Client: This site poses a mixed chemical problem. An exposed strand offers backbone hydrogen bonds, a neighbouring helix offers greasy and aromatic surface, and charged side chains of both signs sit close by. A binder has to satisfy all three at once. The target is a bacterial acyl-CoA thioester hydrolase, and the starting binder is a 94-residue miniprotein.

Target sequence: MSERTRPGRADFRHFLEIPTRWGDNDAYAHVNNVVYYSFFDTVVSRFLLASGAIDLRTSTVIGVVVETGCRYLAPISFPDLVTAGLRVSRVGNTSIRYEIGIFRNSEEEASAEGHFVHVYVDRETQTRPTPLPQALRDAVSPLLVAP
Starting binder sequence: SRFLELLATADSVLRGLGARPLEVRRRGRGPSGTFLAAAMSADPNAEVLFSLASPEIARRLAEAMRRDPRYEVVSVDPENRTVVLRRRRDYRDQ

Modelled complex:
């Protein structure tokens, strides 16, 4: 397969603005590469909470990240505004693959692209994958894109 | 988390070389007897793949990470410009 081009905003289905913070910058005056993973976690978890598919107090099924990665396409710096674009590329019986585009300010091409593969497990044991609850399937269905 | 600690350490090495990674991925793998999700969440030894700009950067990252007793170099592939790292299974924090 050829090298992937930078995704654009049109490739995503849901967006969250995340202001960068002074402390996000590293010694090279760019957002630390570690911080990008917090952007991914934030957009996914806030989407699920807002949809009602997951409730921090009552849900008996939780998502655990089993795979994650990030491609660093262009740097971001405080005080840039991050917009995290979210889509879903795969819904399995017990898993969901979330894909995230990180957009700087008003730019149309992503500065980073990442992914989380969540496997959903019983909250108490956190050991055995369980089928996705219907509410979760319904919540992520509008985010689904073709592979 | 142990993944982010490893990433921060490796990134510090790369910055000292004037380099940035092109891609970083945490590989999924379940340990014995437990389901993959819980194992990956708790596994301090998950492998992390770094894709880099040149064979020389890959070699230098591997050399530097070998000197840190917390980590081991699982593989170095200069031809594909990749390094696979993980936290050593026997390392104990002081």
């Amino acid at each position: 397969m050829s090298e992937r081009t930078r995704p654009g905003r049109a490739d995503f289905r849901h967006f969250l603005e995340i202001p960068t913070r002074w402390g996000d910058n590293d010694a090279y005056a760019h957002v630390n590469n570690v911080v990008y993973y917090s952007f991914f976690d934030t957009v996914v978890s806030r989407f699920l909470l807002a949809s009602g598919a997951i409730d921090l107090r009552t849900s008996t099924v939780i998502g655990v990240v089993v795979e994650t990665g990030c491609r660093y396409l262009a740097p971001i710096s405080f005080p840039d505004l991050v917009t995290a674009g979210l889509r879903v590329s795969r819904v399995g019986n017990t898993s969901i693959r979330y894909e995230i585009g990180i957009f700087r300010n008003s730019e149309e091409e992503a500065s980073a692209e990442g992914h989380f593969v969540h496997v959903y497990v019983d909250r108490e044991t956190q050991t055995r994958p369980t089928p996705l609850p219907q509410a979760l399937r319904d919540a992520v269905s509008p985010l689904l894109v073709a592979p | 988390s142990r993944f982010l600690e490893l990433l921060a350490t490796a990134d510090s090495v790369l910055r000292g070389l004037g380099a940035r990674p092109l891609e970083v991925r945490r590989r999924g793998r379940g340990p014995s007897g437990t389901f993959l999700a819980a194992a990956m969440s708790a596994d301090p030894n998950a492998e992390v793949l770094f894709s880099l700009a040149s064979p020389e950067i890959a070699r230098r990252l591997a050399e530097a990470m070998r000197r840190d007793p917390r980590y081991e170099v699982v593989s170095v592939d200069p031809e594909n410009r990749t390094v696979v790292l993980r936290r050593r299974r026997d390392y104990r924090d002081q």

Consultant: One caution covers everything that follows: the structures and the outcomes alike are computed, and no experiment has checked them. In the starting model, the binder's first helix lies against target Asn33, Val34 and Tyr37, with Arg15 reaching target Asp26. Its first strand, from Leu22 to Arg26, pairs with the target strand from Thr68 to Tyr72.

Client: Take p.Phe3Leu + p.Leu22Phe + p.Arg25Glu first. On the binder's helix, Phe3 packs against target Tyr37 and Thr68. On its strand, Leu22 pairs backbone to backbone with target Tyr72, and Arg25 rests on target Gly69. What happens?

Consultant: This design is expected to be a far weaker binder than the start, which remains the running best. The model finds no placement it can trust, so the new contacts can't be read. Leucine is smaller than phenylalanine and Glu25 reverses a charge, but the blame can't be divided among the three mutations.

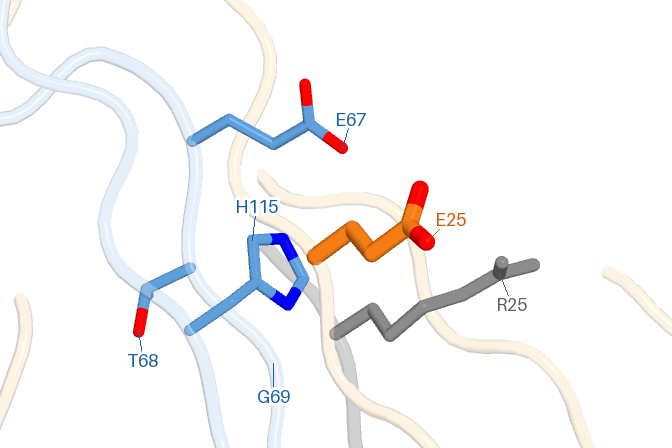
Close-up of p.Arg25Glu near target Glu67, Thr68, Gly69 and His115, with the old side chain in gray, the new one in orange and the target's residues in blue. In every panel, a dashed line is a polar contact in that particular model; the description keeps to bonds found in a majority of the models.

Client: Now p.Arg26His alone, at the end of that binder strand. Arg26 pairs through its backbone with target Thr68 and also packs on it.

Consultant: The mutation is expected to give a stronger binder, so His26 is carried forward in the running best. It keeps both the backbone pairing and the packing on Thr68. Elsewhere, the model loses a backbone hydrogen bond from Val24 to target Tyr37, along with loop contacts from Ala37 and Ala38. The listed contacts therefore don't explain the gain.

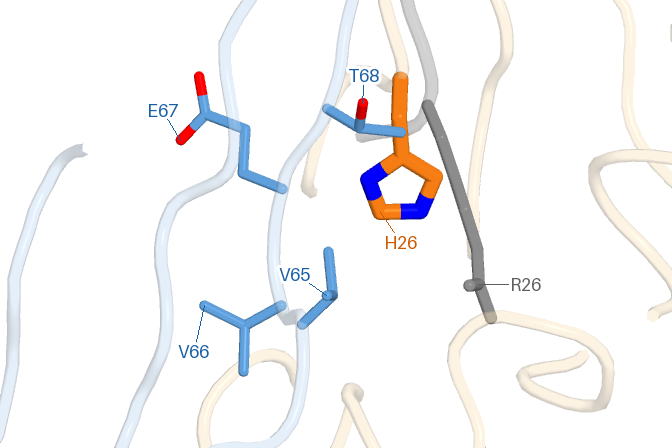
Close-up of p.Arg26His with target Val65, Val66, Glu67 and Thr68.

Client: What about p.Asp11Thr, in the middle of the helix? Asp11 hydrogen-bonds to target Asn33 and packs on it, but its negative charge lies close to target Asp26.

Consultant: It is expected to bind about as well as the running best, which stays unchanged. Thr11 keeps the hydrogen bond and the packing on Asn33, while the like charges no longer face each other. The pose shifts, and binder Ala39 now touches target Val64. Removing the repulsion might have been expected to help, yet no benefit is predicted here.

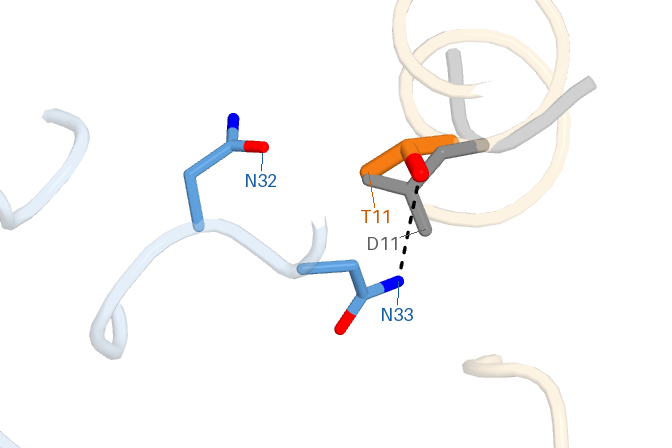
Close-up of p.Asp11Thr with target Asn32 and Asn33.

Client: Then p.Met40Glu, in a binder loop. Met40 packs on target Val65 and Thr68.

Consultant: Again the prediction is level with the running best, and the mutation isn't adopted. Glu40 makes no lasting contact with the target. The likely inference is that methionine's packing contributes little at this edge of the interface.

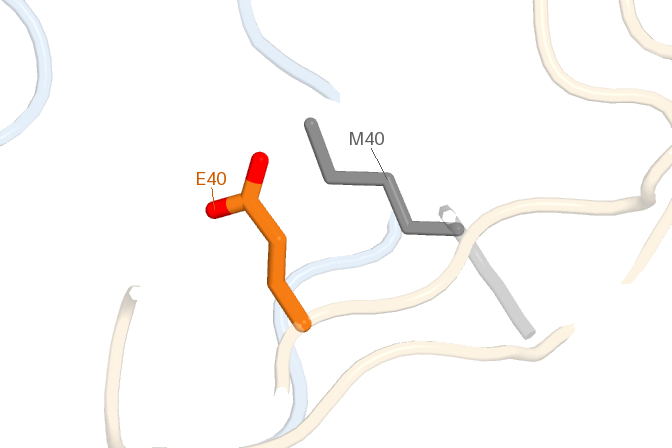
Close-up of p.Met40Glu, with the old binder laid onto the new pose and no target residue near enough to be drawn.

Client: Consider p.Phe3Tyr + p.Val24Ser + p.Ala37Gly. Phe3 still packs on target Tyr37 and Thr68. Val24, on the strand, pairs with the backbone of target Cys70 and packs on target Tyr72. Ala37, in a loop, has no lasting contact.

Consultant: This design is expected to be a weaker binder than the running best, and all three mutations are dropped. That comes despite added polar contacts. Tyr3 keeps the packing and hydrogen-bonds to Tyr37. Ser24 keeps its strand pairing and hydrogen-bonds to Tyr37 and Tyr72, while Gly37 only grazes target Asp41. The pose also shifts. Serine's loss of valine's greasy packing on Tyr72 may outweigh the new hydrogen bonds, though the mutations aren't separated.

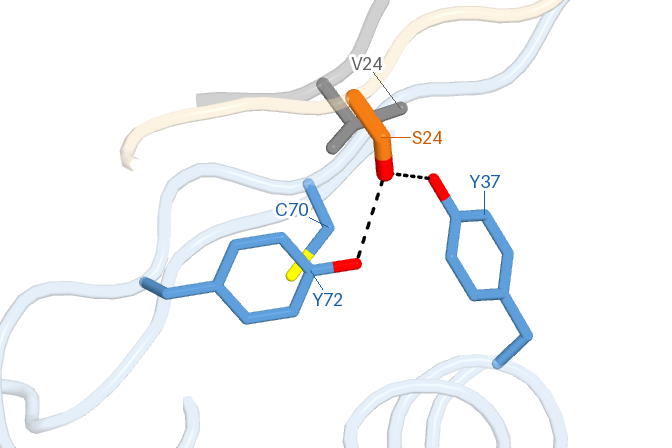
Close-up of p.Val24Ser with target Tyr37, Cys70 and Tyr72.

Client: And p.Leu36Glu? That loop leucine has no lasting contact with the target.

Consultant: No real change is expected, so Leu36 stays in the running best. Glu36 now packs on target Pro129, and Met40 moves onto target Val66. Neither contact seems to be worth much in the prediction, which suggests that this loop tolerates a polar residue.

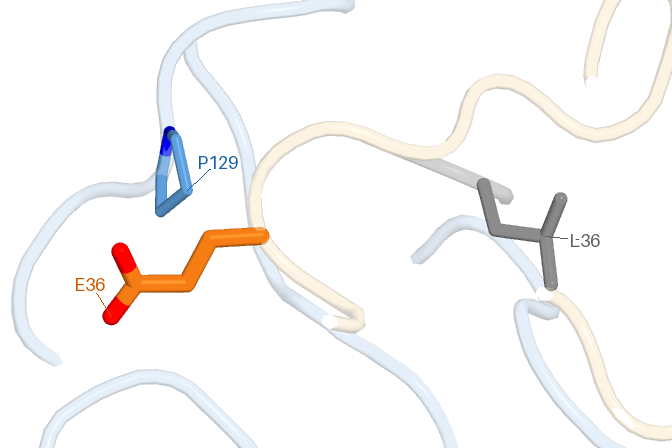
Close-up of p.Leu36Glu, with the old binder laid onto the new pose and target Pro129 drawn.

Client: Next is p.Arg15Asp + p.Arg20Glu + p.Leu22Ile. Arg15, on the helix, forms a salt bridge with target Asp26 and packs on it and on target Tyr28. Arg20, in the loop before the strand, hydrogen-bonds to target Asn33 and packs on target Pro75. Leu22 pairs with the backbone of target Tyr72.

Consultant: Here the expected loss is large: a far weaker binder, with the running best untouched. Asp15 still packs on Tyr28 but now sets a negative charge near Asp26. Glu20 makes only a slight contact with target His30, while Ile22 keeps the strand pairing. The pose shifts as well. Replacing attraction with repulsion at Asp26 is a likely contributor, though the other two mutations may share the cost.

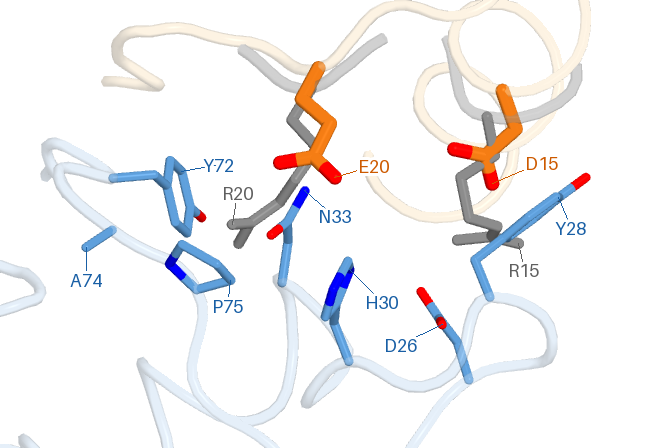
Close-up of p.Arg15Asp and p.Arg20Glu with target Asp26, Tyr28, His30, Asn33, Tyr72, Ala74 and Pro75.

Client: Suppose the helix gets an aromatic: p.Leu7Tyr + p.Arg25Thr + p.Met40Tyr. Leu7 packs on target Val34 and Tyr37, Arg25 makes slight contact with target Thr68 and Gly69, and Met40 packs on target Val65 and Thr68.

Consultant: It is expected to be a far weaker binder, so nothing is carried forward. Yet Tyr7 packs on Asn33, Val34 and Tyr37 and hydrogen-bonds to target Tyr72. Thr25 packs on target Glu67 and Gly69, and Tyr40 moves to target Ser38, bonding to its backbone. Binder Arg27 even gains a salt bridge with Glu67, while Val24 loses its packing on Tyr72. These contacts don't account for so large a drop.

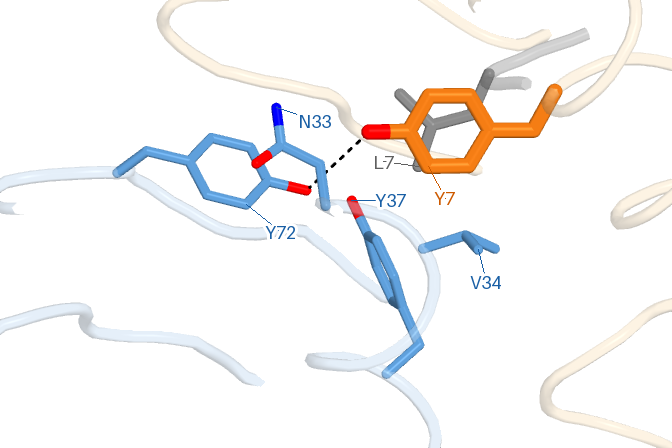
Close-up of p.Leu7Tyr with target Asn33, Val34, Tyr37 and Tyr72.

Client: Does p.Phe3Leu behave differently by itself? The phenylalanine it replaces packs on target Tyr37 and Thr68.

Consultant: Even alone, it is expected to make a far weaker binder than the running best, which keeps Phe3. Leu3 holds no lasting contact, the pose shifts, and His26 moves onto Tyr37. Leucine is smaller and lacks the aromatic ring, which probably leaves Tyr37 poorly covered.

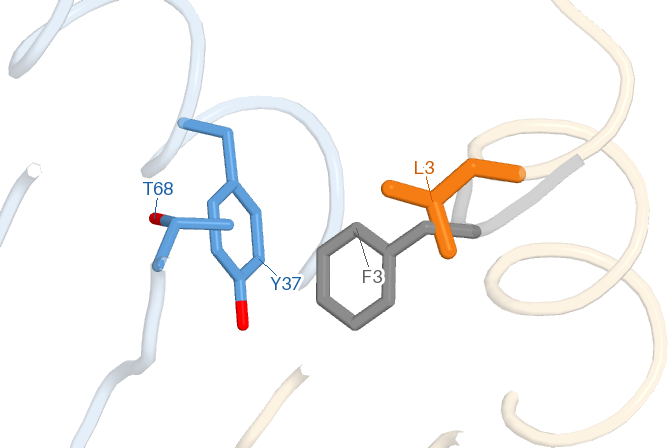
Close-up of p.Phe3Leu with target Tyr37 and Thr68.

Client: Now p.Phe3Tyr + p.Glu23Gln + p.Leu36Trp. Phe3 has the packing just described. Glu23, on the strand, packs on target Arg71 and forms a salt bridge with it, while Leu36 has no lasting contact.

Consultant: The combination is expected to be a weaker binder, and the running best stands. Tyr3 now makes only slight contact with Tyr37. Gln23 still packs on Arg71, but the salt bridge is gone. Trp36 gains packing on Tyr37, while Asp11 loses its packing on Asn33. Neutral glutamine can't offer the charge that Arg71 attracts, which may be part of the cost.

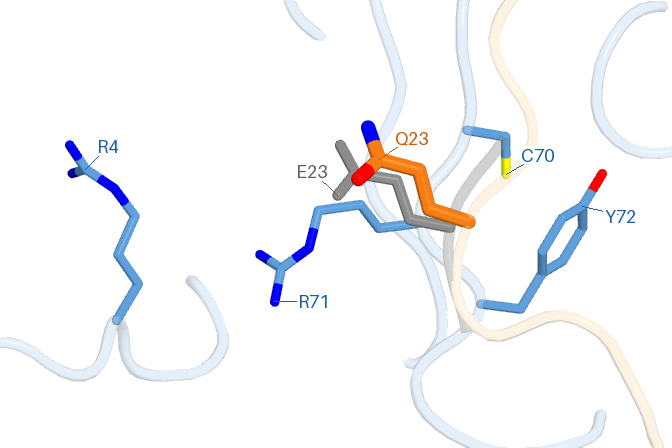
Close-up of p.Glu23Gln with target Arg4, Cys70, Arg71 and Tyr72.

Client: What of p.Pro21Leu + p.Leu36Met + p.Pro44Glu, all in loops? Pro21 packs on target Tyr72, and the other two positions have no lasting contact.

Consultant: Together they are expected to give a stronger binder, and all three enter the running best beside His26. Leu21 packs on both Asn33 and Tyr72, whereas Met36 and Glu44 still touch nothing lastingly. Val24 gains packing on Tyr37. Asp11 no longer sits close to Asp26, and Arg20 loses its hydrogen bond to Asn33. Leu21's wider greasy contact is a plausible source of the gain, but no variant isolates it.

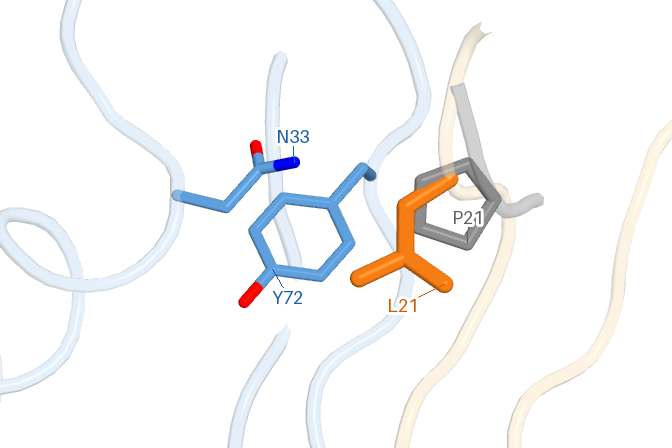
Close-up of p.Pro21Leu with target Asn33 and Tyr72.

Client: Try p.Glu23Tyr alone. In this running best, Glu23 packs on target Arg71.

Consultant: A weaker binder is expected, so Glu23 stays. Tyr23 packs on both Cys70 and Arg71, and the pose shifts. The extra surface doesn't make up for the change, perhaps because tyrosine lacks the negative charge that suits Arg71.

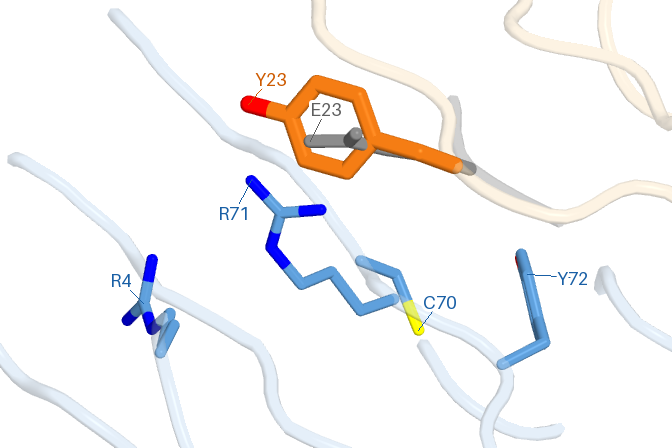
Close-up of p.Glu23Tyr with target Arg4, Cys70, Arg71 and Tyr72.

Client: Back to the helix with p.Asp11Ser. Asp11 hydrogen-bonds to target Asn33 and packs on it.

Consultant: This is expected to be a stronger binder, and Ser11 joins the running best. It keeps both contacts with Asn33. The pose shifts, Leu7 gains packing on Asn33, and Val24 loses its packing on Tyr37. Loss of the negative charge can't be the whole reason, since threonine also removed it without a predicted gain. Serine's smaller size may help, though the threonine was tried in an earlier running best.

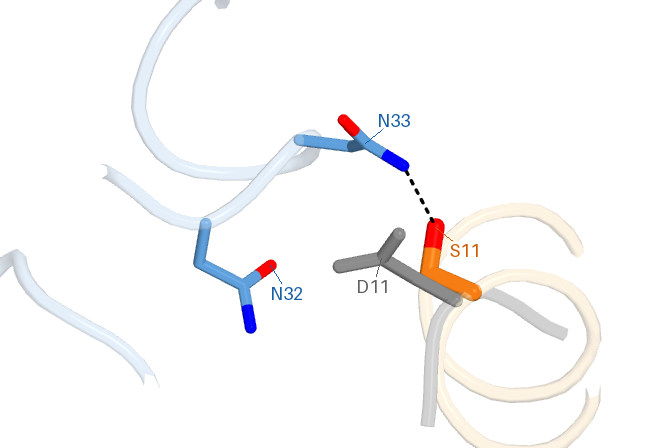
Close-up of p.Asp11Ser with target Asn32 and Asn33.

Client: How about a greasier helix, p.Leu7Ile + p.Ser11Leu + p.Arg15Val? Leu7 packs on target Asn33, Val34 and Tyr37, Ser11 bonds to and packs on Asn33, and Arg15 packs on target Asp26 and Tyr28.

Consultant: A far weaker binder is expected, and none of the three is kept. The model offers no placement reliable enough to read contacts from. Leu11 can't hydrogen-bond to Asn33 through its side chain, and Val15 brings no positive charge to Asp26. Either could hurt, but their shares are unknown.

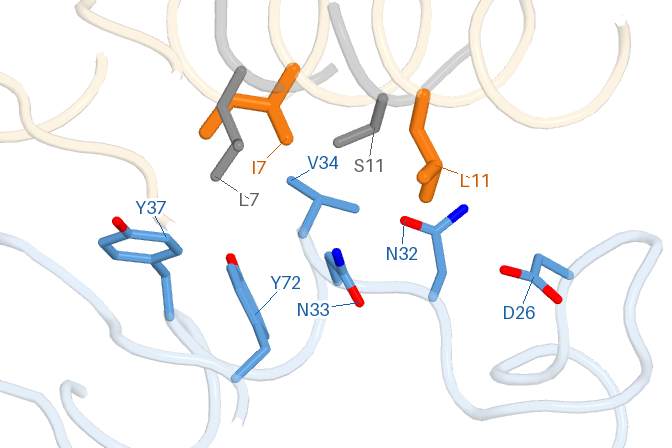
Close-up of p.Leu7Ile and p.Ser11Leu with target Asp26, Asn32, Asn33, Val34, Tyr37 and Tyr72.

Client: And p.Leu21Gln, in the loop leading into the strand? Leu21 packs on target Asn33 and Tyr72.

Consultant: The single mutation is expected to make a far weaker binder, so the running best retains Leu21. Gln21 turns to target Arg71 and the pose shifts. Arg15 gains a hydrogen bond to Asn33, while Leu7 loses its packing there. A polar side chain is probably a poor substitute for a greasy one against Tyr72.

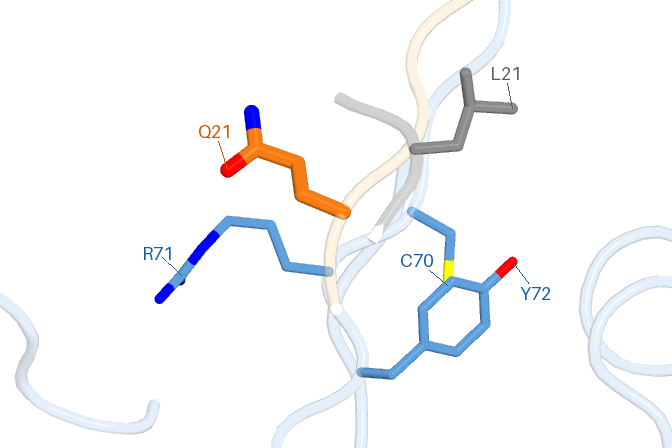
Close-up of p.Leu21Gln, with the old binder laid onto the new pose and target Cys70, Arg71 and Tyr72 drawn.

Client: Would more bulk help at p.Leu4Trp? Leu4, near the start of the helix, packs on target Tyr37.

Consultant: It is expected to be a weaker binder, and Leu4 remains. Trp4 packs on both Val34 and Tyr37, and Val24 gains packing on Tyr37 and Tyr72. The contacts grow while the prediction worsens, so they don't explain the result. Tryptophan's size may be hard to fit here.

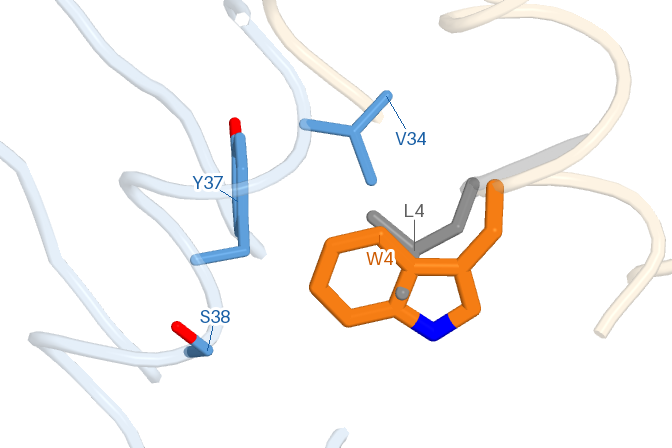
Close-up of p.Leu4Trp with target Val34, Tyr37 and Ser38.

Client: Consider p.Arg20Lys + p.Glu23Tyr + p.Phe35Val. The side chain of Arg20 hydrogen-bonds to the backbone of target Tyr72, Glu23 packs on target Arg71, and Phe35, on the second helix, lightly touches target Pro129.

Consultant: This too is expected to be a weaker binder than the running best, which doesn't change. Lys20 and Val35 hold no lasting contact, while Tyr23 packs on Cys70 and Arg71. The pose shifts, Val24 gains packing on Tyr72, and Arg27 forms a salt bridge with Glu67. Tyr23 was also unfavorable alone, so it may account for part of the loss; the other two mutations aren't isolated.

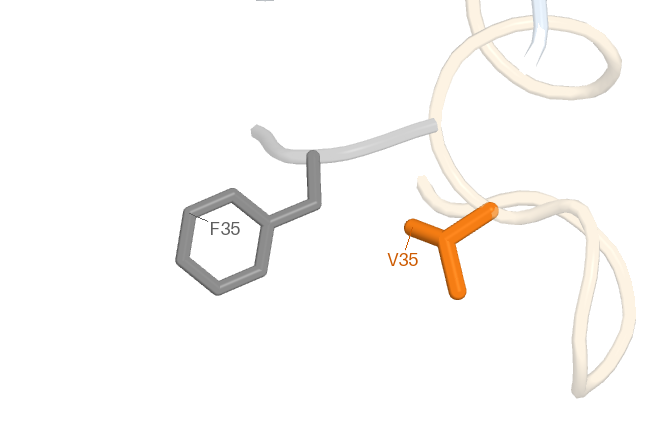
Close-up of p.Phe35Val, with the old binder laid onto the new pose and no target residue near enough to be drawn.

Client: Which design stands at the end, and how does it compare with the start?

Consultant: The overall best carries p.Asp11Ser + p.Pro21Leu + p.Arg26His + p.Leu36Met + p.Pro44Glu, and it is expected to be a far stronger binder than the start. In its model, His26 packs on target Glu67, and its side chain hydrogen-bonds to the backbone of Thr68, in addition to the strand pairing.

Final binder sequence: SRFLELLATASSVLRGLGARLLEVRHRGRGPSGTFMAAAMSADENAEVLFSLASPEIARRLAEAMRRDPRYEVVSVDPENRTVVLRRRRDYRDQ

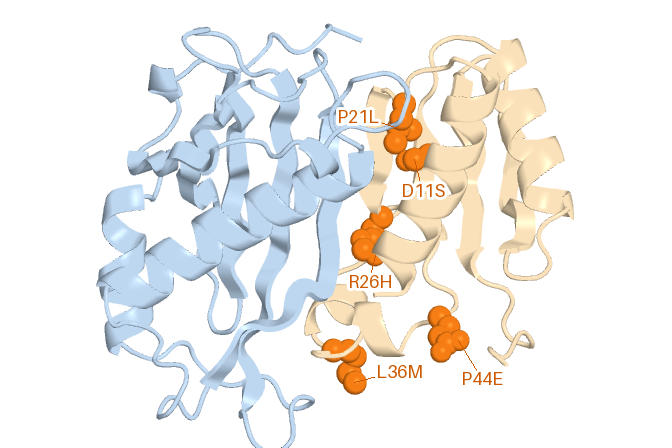
The whole final complex, with the target in pale blue, the binder in pale orange and the side chains that differ from the start as orange spheres.

Client: So what does this target want from a binder?

Consultant: The predictions favor a helix that covers Tyr37 with an aromatic Phe3 and a modest, greasy Leu4. Leu3 is costly even alone, and Trp4 is unfavorable despite its added contacts. Leu7 also looks worth keeping, although its replacements were only tried in combinations. At position 11, facing Asn33, small and polar serine is favored; threonine merely matched aspartate, and leucine appeared only in a failing set. Arg15 suits acidic Asp26, so a negative or purely greasy residue there looks risky, though neither was tested alone.

On the strand side, the predictions favor keeping the backbone pairing with Thr68, Cys70 and Tyr72, greasy Leu21 against Tyr72, negative Glu23 beside Arg71, and His26 near Glu67 and Thr68. Val24 probably belongs there too, but its serine variant came with other mutations. Loop positions 36 and 40 tolerate glutamate, so they seem to matter less. The broader lesson is to match size, charge and polarity, because extra modelled contacts alone often fail to bring a better prediction.